# A helical minibinder on the surface of an N-acetyltransferase domain

The surface that this binder covers, on an N-acetyltransferase domain-containing protein, is assembled from strands, loops and parts of helices. Acidic and basic side chains share it with aromatic and aliphatic ones.

Target sequence: MLQRVEHLEIDPIKKVLKHATGPSEASLLKAVSMYKNDQAVLYKYGNKGCIGIALNHTNRARMCHIAVDEKYRNQGIALQMIKEIIRKYELTYIEAETDTEAVGFYKKCKFKIKSLGEKHPGVERFHCYLENEQLKSM

Starting sequence of the 84-residue minibinder: MEPEEVLRELEEMGVLPEVLAFARVAIARRKNLAAILVAGKVLQKKLRSGMDPDEAARKVYIDFLGDEESADRFVREVKEEAAR

A model of the two together, with the target as the first chain:
Amino acid sequence: MLQRVEHLEIDPIKKVLKHATGPSEASLLKAVSMYKNDQAVLYKYGNKGCIGIALNHTNRARMCHIAVDEKYRNQGIALQMIKEIIRKYELTYIEAETDTEAVGFYKKCKFKIKSLGEKHPGVERFHCYLENEQLKSM
Amino acid sequence: MEPEEVLRELEEMGVLPEVLAFARVAIARRKNLAAILVAGKVLQKKLRSGMDPDEAARKVYIDFLGDEESADRFVREVKEEAAR
Repeated sequence: MLQRVEHLEIDPIKKVLKHATGPSEASLLKAVSMYKNDQAVLYKYGNKGCIGIALNHTNRARMCHIAVDEKYRNQGIALQMIKEIIRKYELTYIEAETDTEAVGFYKKCKFKIKSLGEKHPGVERFHCYLENEQLKSM
Repeated sequence: MEPEEVLRELEEMGVLPEVLAFARVAIARRKNLAAILVAGKVLQKKLRSGMDPDEAARKVYIDFLGDEESADRFVREVKEEAAR
């Protein structure tokens, strides 16, 4: 069951969120600022995982961050968080941008995958999305 | 999305006055506009099902817009807004 994170700076889930931000301190601080200023909303699944989303339109979301604590990986927690967000917001569309290390997860979850090419040498990015009837089968 | 669009969409749905008051307070609190619209639709469903209005507003606020700590204040503001 997802709980909204309002005080991210003092919430233990920040350690888990760190795994989904870029490698720099600046990337983590940018993520914290985004949630603090309500540019996106962060939810936690106990202390085991978190999912952050941005809503530009009703029923459409972009996943900004998704992370699961190493101790709890491979237990379906990431998929469960995605399913709960889809239901909570009655989404008709959900998307994410990811890398070669994580794209396999999205493929297993039946997201449609589109390569965005290499934005930096050796760094391929992917646009992953679910829409319409695919969301209903979740 | 603009604040006026959120309110107009809810008005066009024919929502109860408390739903509009809820949305106005959330807009004043600078909450995410898309989240306000979804929250308003959920609140309308809860009110039509017969849920106590204060309980419904509290649950929807905590679920979509804020936290338990600020929920009592928010619900009081919604009641005040609805009474105008």

On the target, V41, Y43 and L55 lie in strands, N37, K88 and Y89 in helices, and R4, E6, D38, Q39, A40, H57 and E90 in loops. Structures and binding changes alike come from a computer model's assessment of each variant's interface, not from measurement. Each design carries one substitution and is compared with the reference, the best design up to that point.

## The binder's third and fourth helices

The first design makes the substitution L65M in the binder's fourth helix. The starting design has no reliable placement on the target, so no contacts can be assigned to the leucine. The modelled interaction stays about the same. Placement remains uncertain with methionine, another nonpolar residue of similar size, and the starting design stays as the reference.

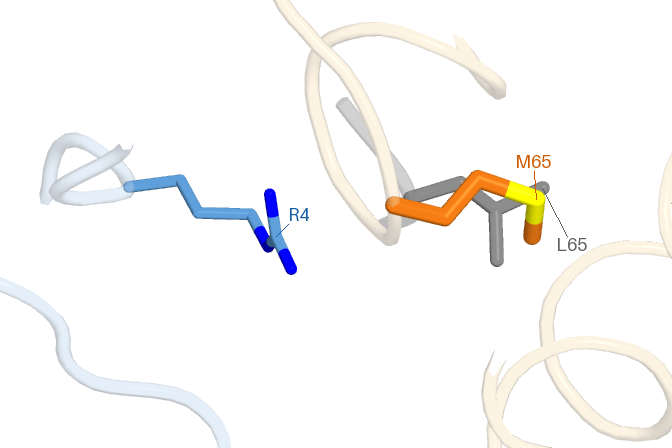
L65M is shown with target R4, with the old side chain in gray, the new one in orange and the target in blue. Only one of the repeated predictions is pictured each time, with dashes for its possible hydrogen bonds; the discussion ignores those that don't recur across predictions.

D63Y, in the same helix, exchanges an aspartate with no established partner for a large aromatic residue. The calculation disfavors it. The variant has no dependable pose either, so contacts cannot show whether the lost charge or the added bulk is responsible.

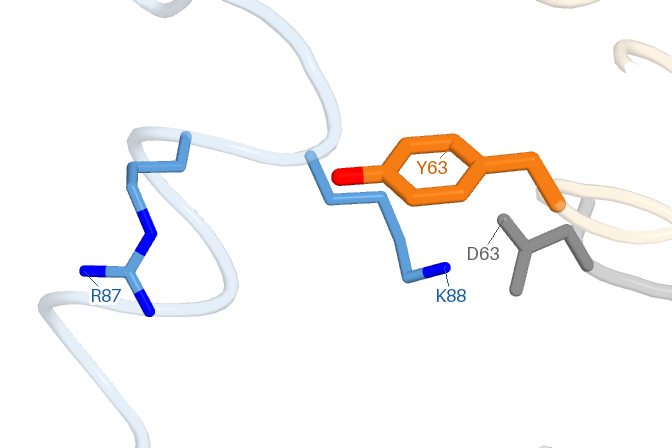
D63Y is shown with target R87 and K88.

In the third helix, K45F replaces a flexible, positively charged lysine, whose contacts are likewise unknown. This design is expected to be a weaker binder. Its position on the target is unresolved, which leaves the decline without a structural explanation.

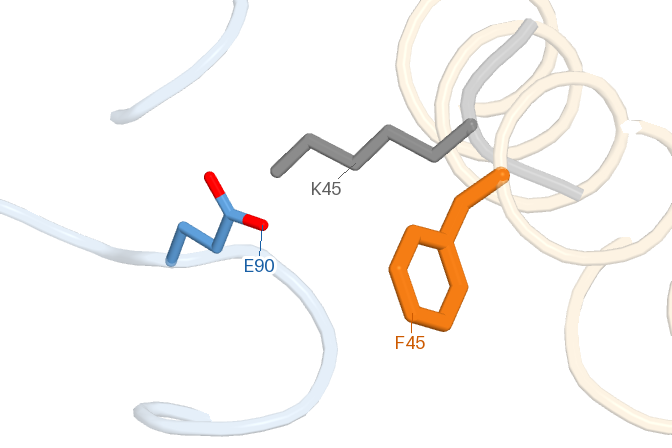
K45F is shown with target E90.

V38L, also in the third helix, enlarges a valine that has no assigned contacts in the reference. The modelled interaction gets weaker. Leucine generally suits helices well, so its size or shape may be the difficulty, but there is no trustworthy pose in which to check this.

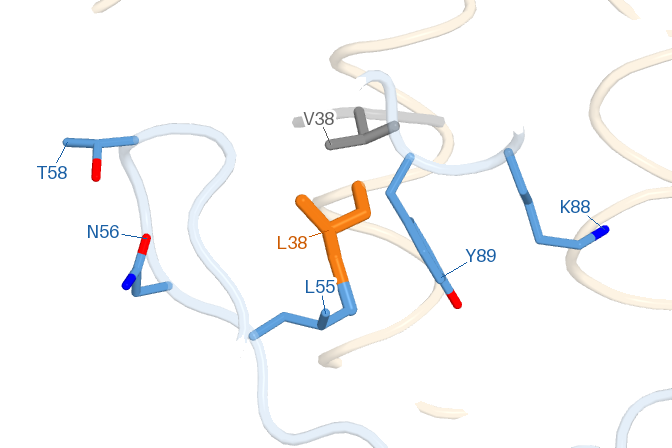
V38L is shown with target L55, N56, T58, K88 and Y89.

D63E returns to the fourth-helix aspartate, still without a known partner, and lengthens it by one methylene group while keeping its charge. The modelled interaction gets much stronger. The binder now takes a well-defined pose, in which the backbone of E63 hydrogen-bonds to target Y43 and its carboxylate forms a salt bridge with target K88. The extra reach probably lets the acid meet the lysine while the backbone stays within range of the tyrosine. This design becomes the reference.

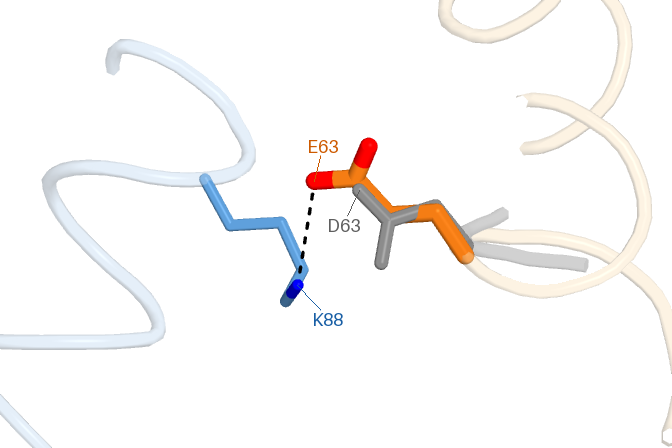
D63E is shown with target K88.

## Around target R4 and E6

D67S alters the binder loop that follows the fourth helix. The aspartate hydrogen-bonds to target H7 and, through its backbone, to target E6, but it also lies against E6, bringing two negative charges together. The substitution is favored by the calculation. Serine keeps the backbone bond and adds a side-chain hydrogen bond to E6, and binder Y61 gains a bond to the same glutamate. Replacing a repelling carboxylate with a small hydrogen-bond donor apparently outweighs the loss of the bond to H7. The reference now carries both D63E and D67S.

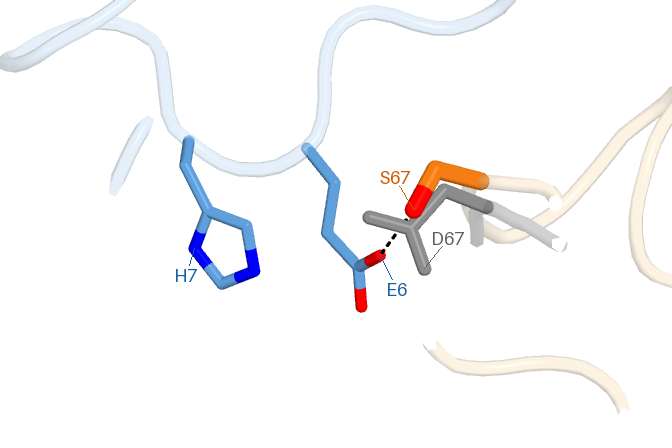
D67S is shown with target E6 and H7.

L65D puts an acid in place of the fourth-helix leucine, which in the current reference only grazes target R4. The result is expected to be a much weaker binder. Although an aspartate near an arginine might suggest a salt bridge, the binder can no longer be placed with confidence. Aspartate is a poor helix former and offers little nonpolar surface, so it may unsettle this part of the binder.

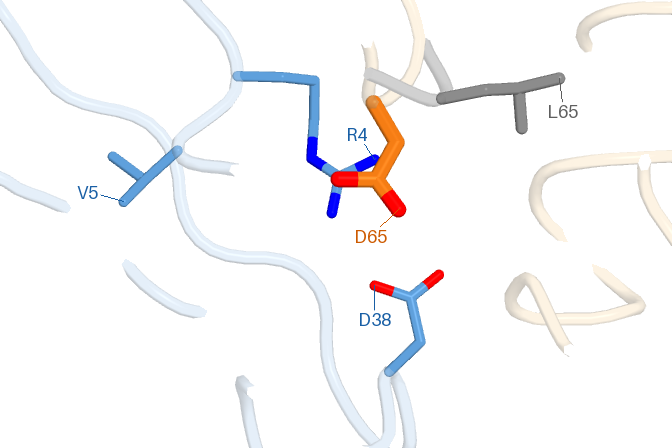
L65D is shown with target R4, V5 and D38, with the variant laid onto the earlier design's pose.

G66W introduces the largest side chain at a loop glycine that makes only slight contact with target R4 and E6. The calculation strongly disfavors it. Tryptophan lies against both residues, bonding through its own backbone to R4 and also to the backbone of E6, but the pose shifts. Binder K31 trades its salt bridge with target E6 for one with target D38. Binder N32 gives up its hydrogen bonds with D38 for one to the backbone of target L55, and the backbone of binder I62 gains a bond to R4. The likely reading is that making room for the ring displaces a better arrangement, which the new contacts do not repay.

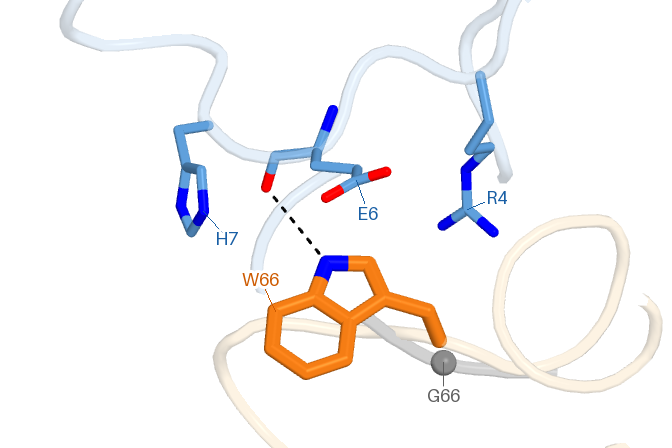
G66W is shown with target R4, E6 and H7, with the old binder laid onto the new pose.

I62F enlarges a fourth-helix isoleucine that just brushes target R4. The modelled interaction gets weaker. The phenylalanine rests against target Q3 instead, which suggests that a ring here extends toward the margin of the site, where its contact does not offset the cost of accommodating it.

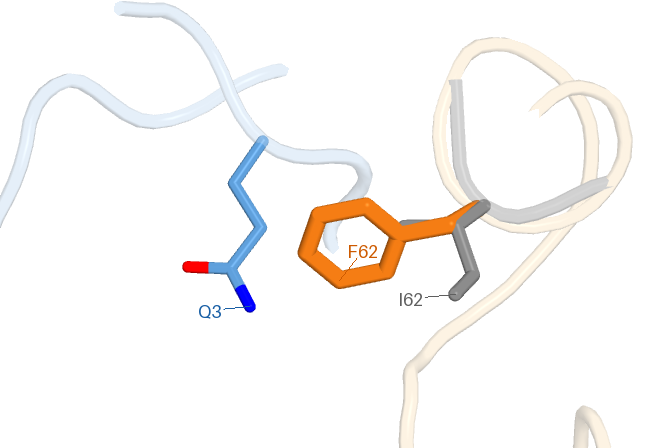
I62F is shown with target Q3.

I62V shortens the same isoleucine, with its marginal contact to target R4, by one carbon. The calculation shows no real preference, and the reference keeps isoleucine. Valine touches R4 just as lightly. Position 62 therefore seems to tolerate either branched aliphatic residue more readily than an aromatic ring.

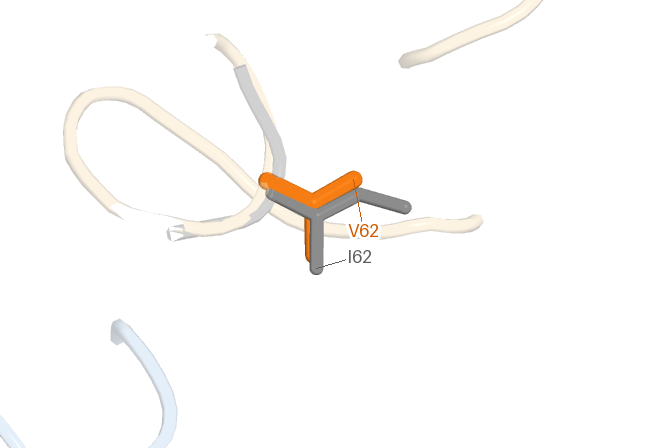
I62V is shown alone, as no target residue is close enough to be drawn.

## The binder's loops and fifth helix

N32V changes the loop before the third helix. The asparagine sits against target D38 and V41, hydrogen-bonding through its backbone to D38 and through its side chain to the backbone of D38. A weaker binder is expected from this substitution. Valine still lies against both target residues, but the hydrogen bonds are gone. Filling the space appears insufficient here, probably because the amide helps hold the two loops in register.

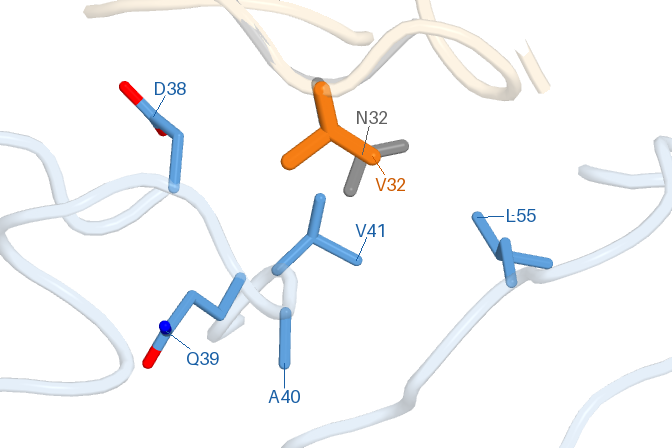
N32V is shown with target D38, Q39, A40, V41 and L55.

G66Y places a phenol ring at the loop glycine that skims target R4 and E6. The modelled interaction gets much weaker. Tyrosine makes a backbone hydrogen bond to R4 and leans on E6, while binder K31 loses its salt bridge with E6. Binder N32 also loses its backbone bond to target D38 and its packing against target V41. As with tryptophan, local gains come with losses in another loop, suggesting that the reference pose has no room for a bulky residue at 66.

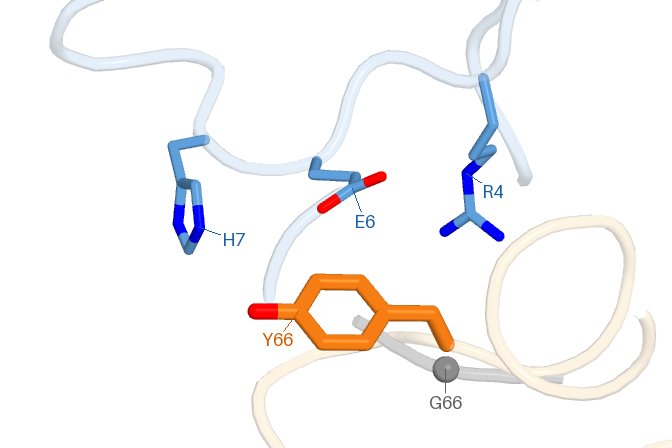
G66Y is shown with target R4, E6 and H7, with the old binder laid onto the new pose.

In the fifth helix, S70L replaces a serine that hydrogen-bonds to target E6. This design is heavily disfavored by the calculation, and no reliable pose remains. The leucine side chain cannot donate a hydrogen bond, and its nonpolar bulk may also crowd the glutamate where binder K31, Y61 and S67 meet it.

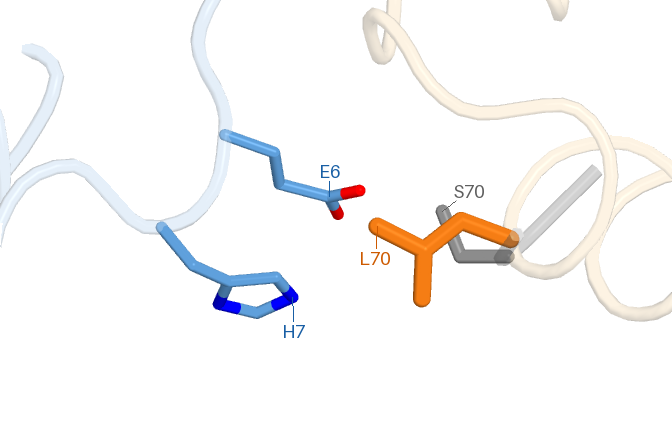
S70L is shown with target E6 and H7, with the variant laid onto the earlier design's pose.

## Facing target K88, R4 and D38

E63Q turns the fourth-helix glutamate into its neutral amide. In the reference, E63 lies along target K88 and forms a salt bridge with it, while its backbone bonds to target Y43. The variant is expected to be a far weaker binder, and its placement becomes uncertain. Glutamine has the length without the charge, aspartate has the charge without the length, and tyrosine matches neither charge nor shape. Together these designs suggest that position 63 needs a negative charge held at glutamate's reach.

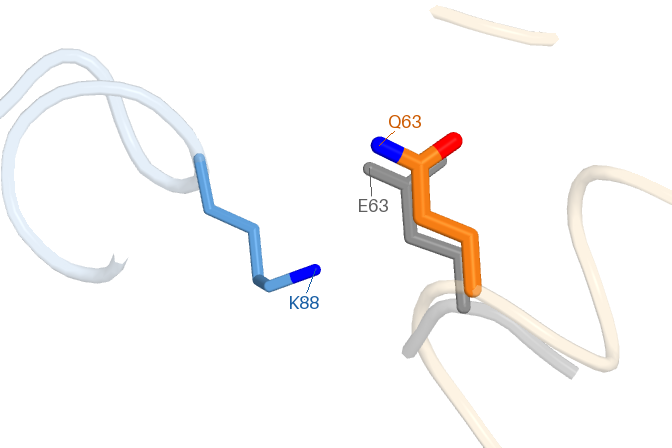
E63Q is shown with target K88.

L65F keeps position 65 nonpolar but gives it an aromatic ring, where leucine has only a glancing contact with target R4. The modelled interaction weakens sharply, and the binder loses its defined pose. So slight a contact does not explain why both aspartate and phenylalanine cost so much. Leucine may instead support the binder's own packing. Flexible methionine makes little difference, but that comparison involves a starting design that already lacks a reliable pose.

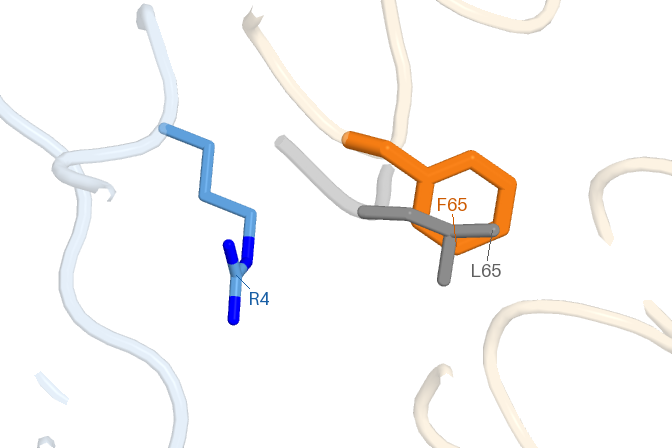
L65F is shown with target R4.

R30V replaces a binder loop arginine that lightly touches target N37 and D38. The calculation disfavors it by a wide margin. Valine keeps a faint contact with D38, but binder K31 loses its salt bridge to target E6, and binder N32 loses its hydrogen bonds with D38. The effect seems to pass through these neighbors: a β-branched residue may alter the loop's conformation, and removing a positive charge near D38 may contribute.

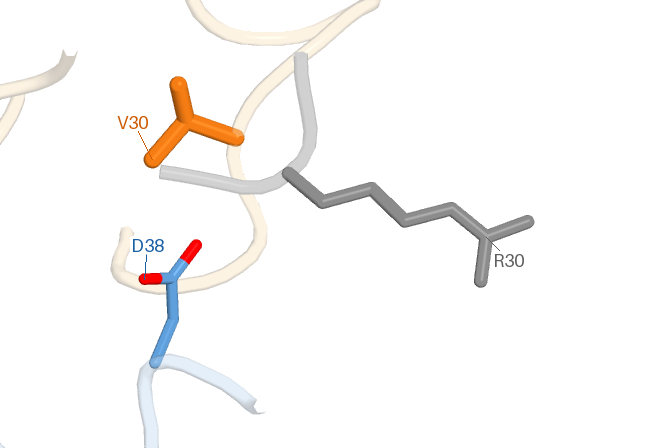
R30V is shown with target D38.

F64V shrinks a fourth-helix phenylalanine that presses against target K88 and Y89 while its backbone hydrogen-bonds to target R4. Much weaker binding is predicted, and the variant has no dependable placement. Valine is probably too short to cover the tyrosine ring and the nonpolar stem of the lysine.

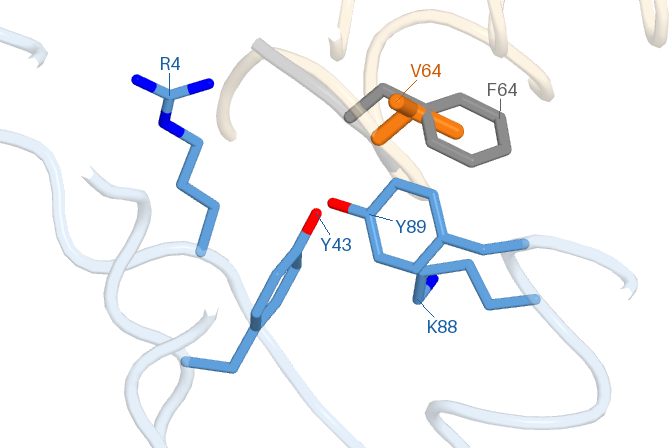
F64V is shown with target R4, Y43, K88 and Y89.

F64M puts a long, flexible side chain in place of the same ring, which lies against target K88 and Y89. The modelled interaction gets much weaker. Methionine nevertheless keeps that packing and the backbone bond to target R4. Its backbone also bonds to target Y43, and that of binder E63 to K88, so the contacts alone do not explain the decline. Taken with valine, the result suggests that a broad, rigid aromatic face matters here.

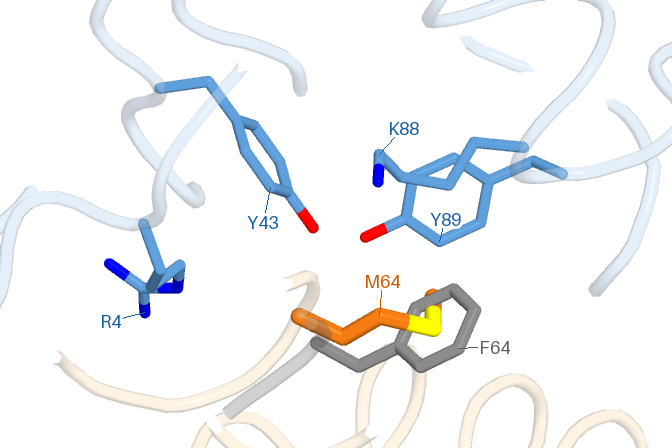
F64M is shown with target R4, Y43, K88 and Y89.

## The interface as a whole

The best design of the series carries D63E and D67S. It has a confidently predicted interface and is expected to be a much stronger binder than the starting design.

Its sequence: MEPEEVLRELEEMGVLPEVLAFARVAIARRKNLAAILVAGKVLQKKLRSGMDPDEAARKVYIEFLGSEESADRFVREVKEEAAR

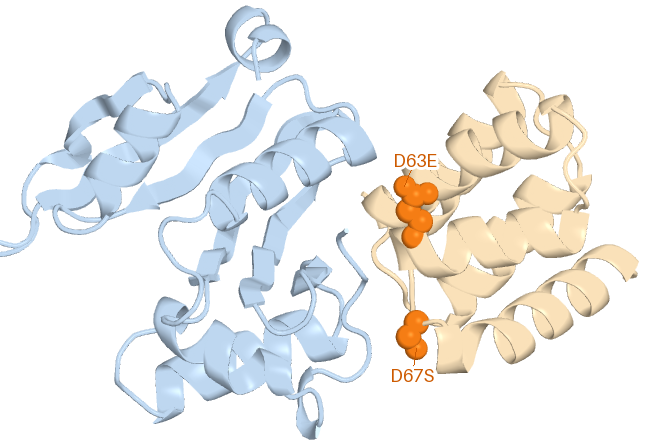
The whole final complex is shown with the target in pale blue, the binder in pale orange and the side chains changed by D63E and D67S as orange spheres.

The predictions favor a binder that presents glutamate at 63 and phenylalanine at 64. The acid pairs with target K88, the ring covers target K88 and Y89, and their backbones bond to target Y43 and R4, respectively. A shorter acid or a neutral residue at 63 is disfavored, as is valine or methionine at 64. The third helix adds compact nonpolar contacts, with binder A34 on target L55 and binder V38 on target Y89.

Around target E6, the predictions favor hydrogen-bond donors and a complementary charge, supplied by binder Y61, S67, S70 and K31. An acid at 67 and nonpolar bulk at 70 are best avoided. At target D38, they favor asparagine at binder position 32, with arginine retained at 30.

Binder positions that scarcely touch the target also matter in the calculation. It prefers leucine at 65 to an acid or a ring, glycine at 66 to a large aromatic residue, and isoleucine or valine at 62 to phenylalanine. Added bulk at these positions is disfavored even where it creates new contacts.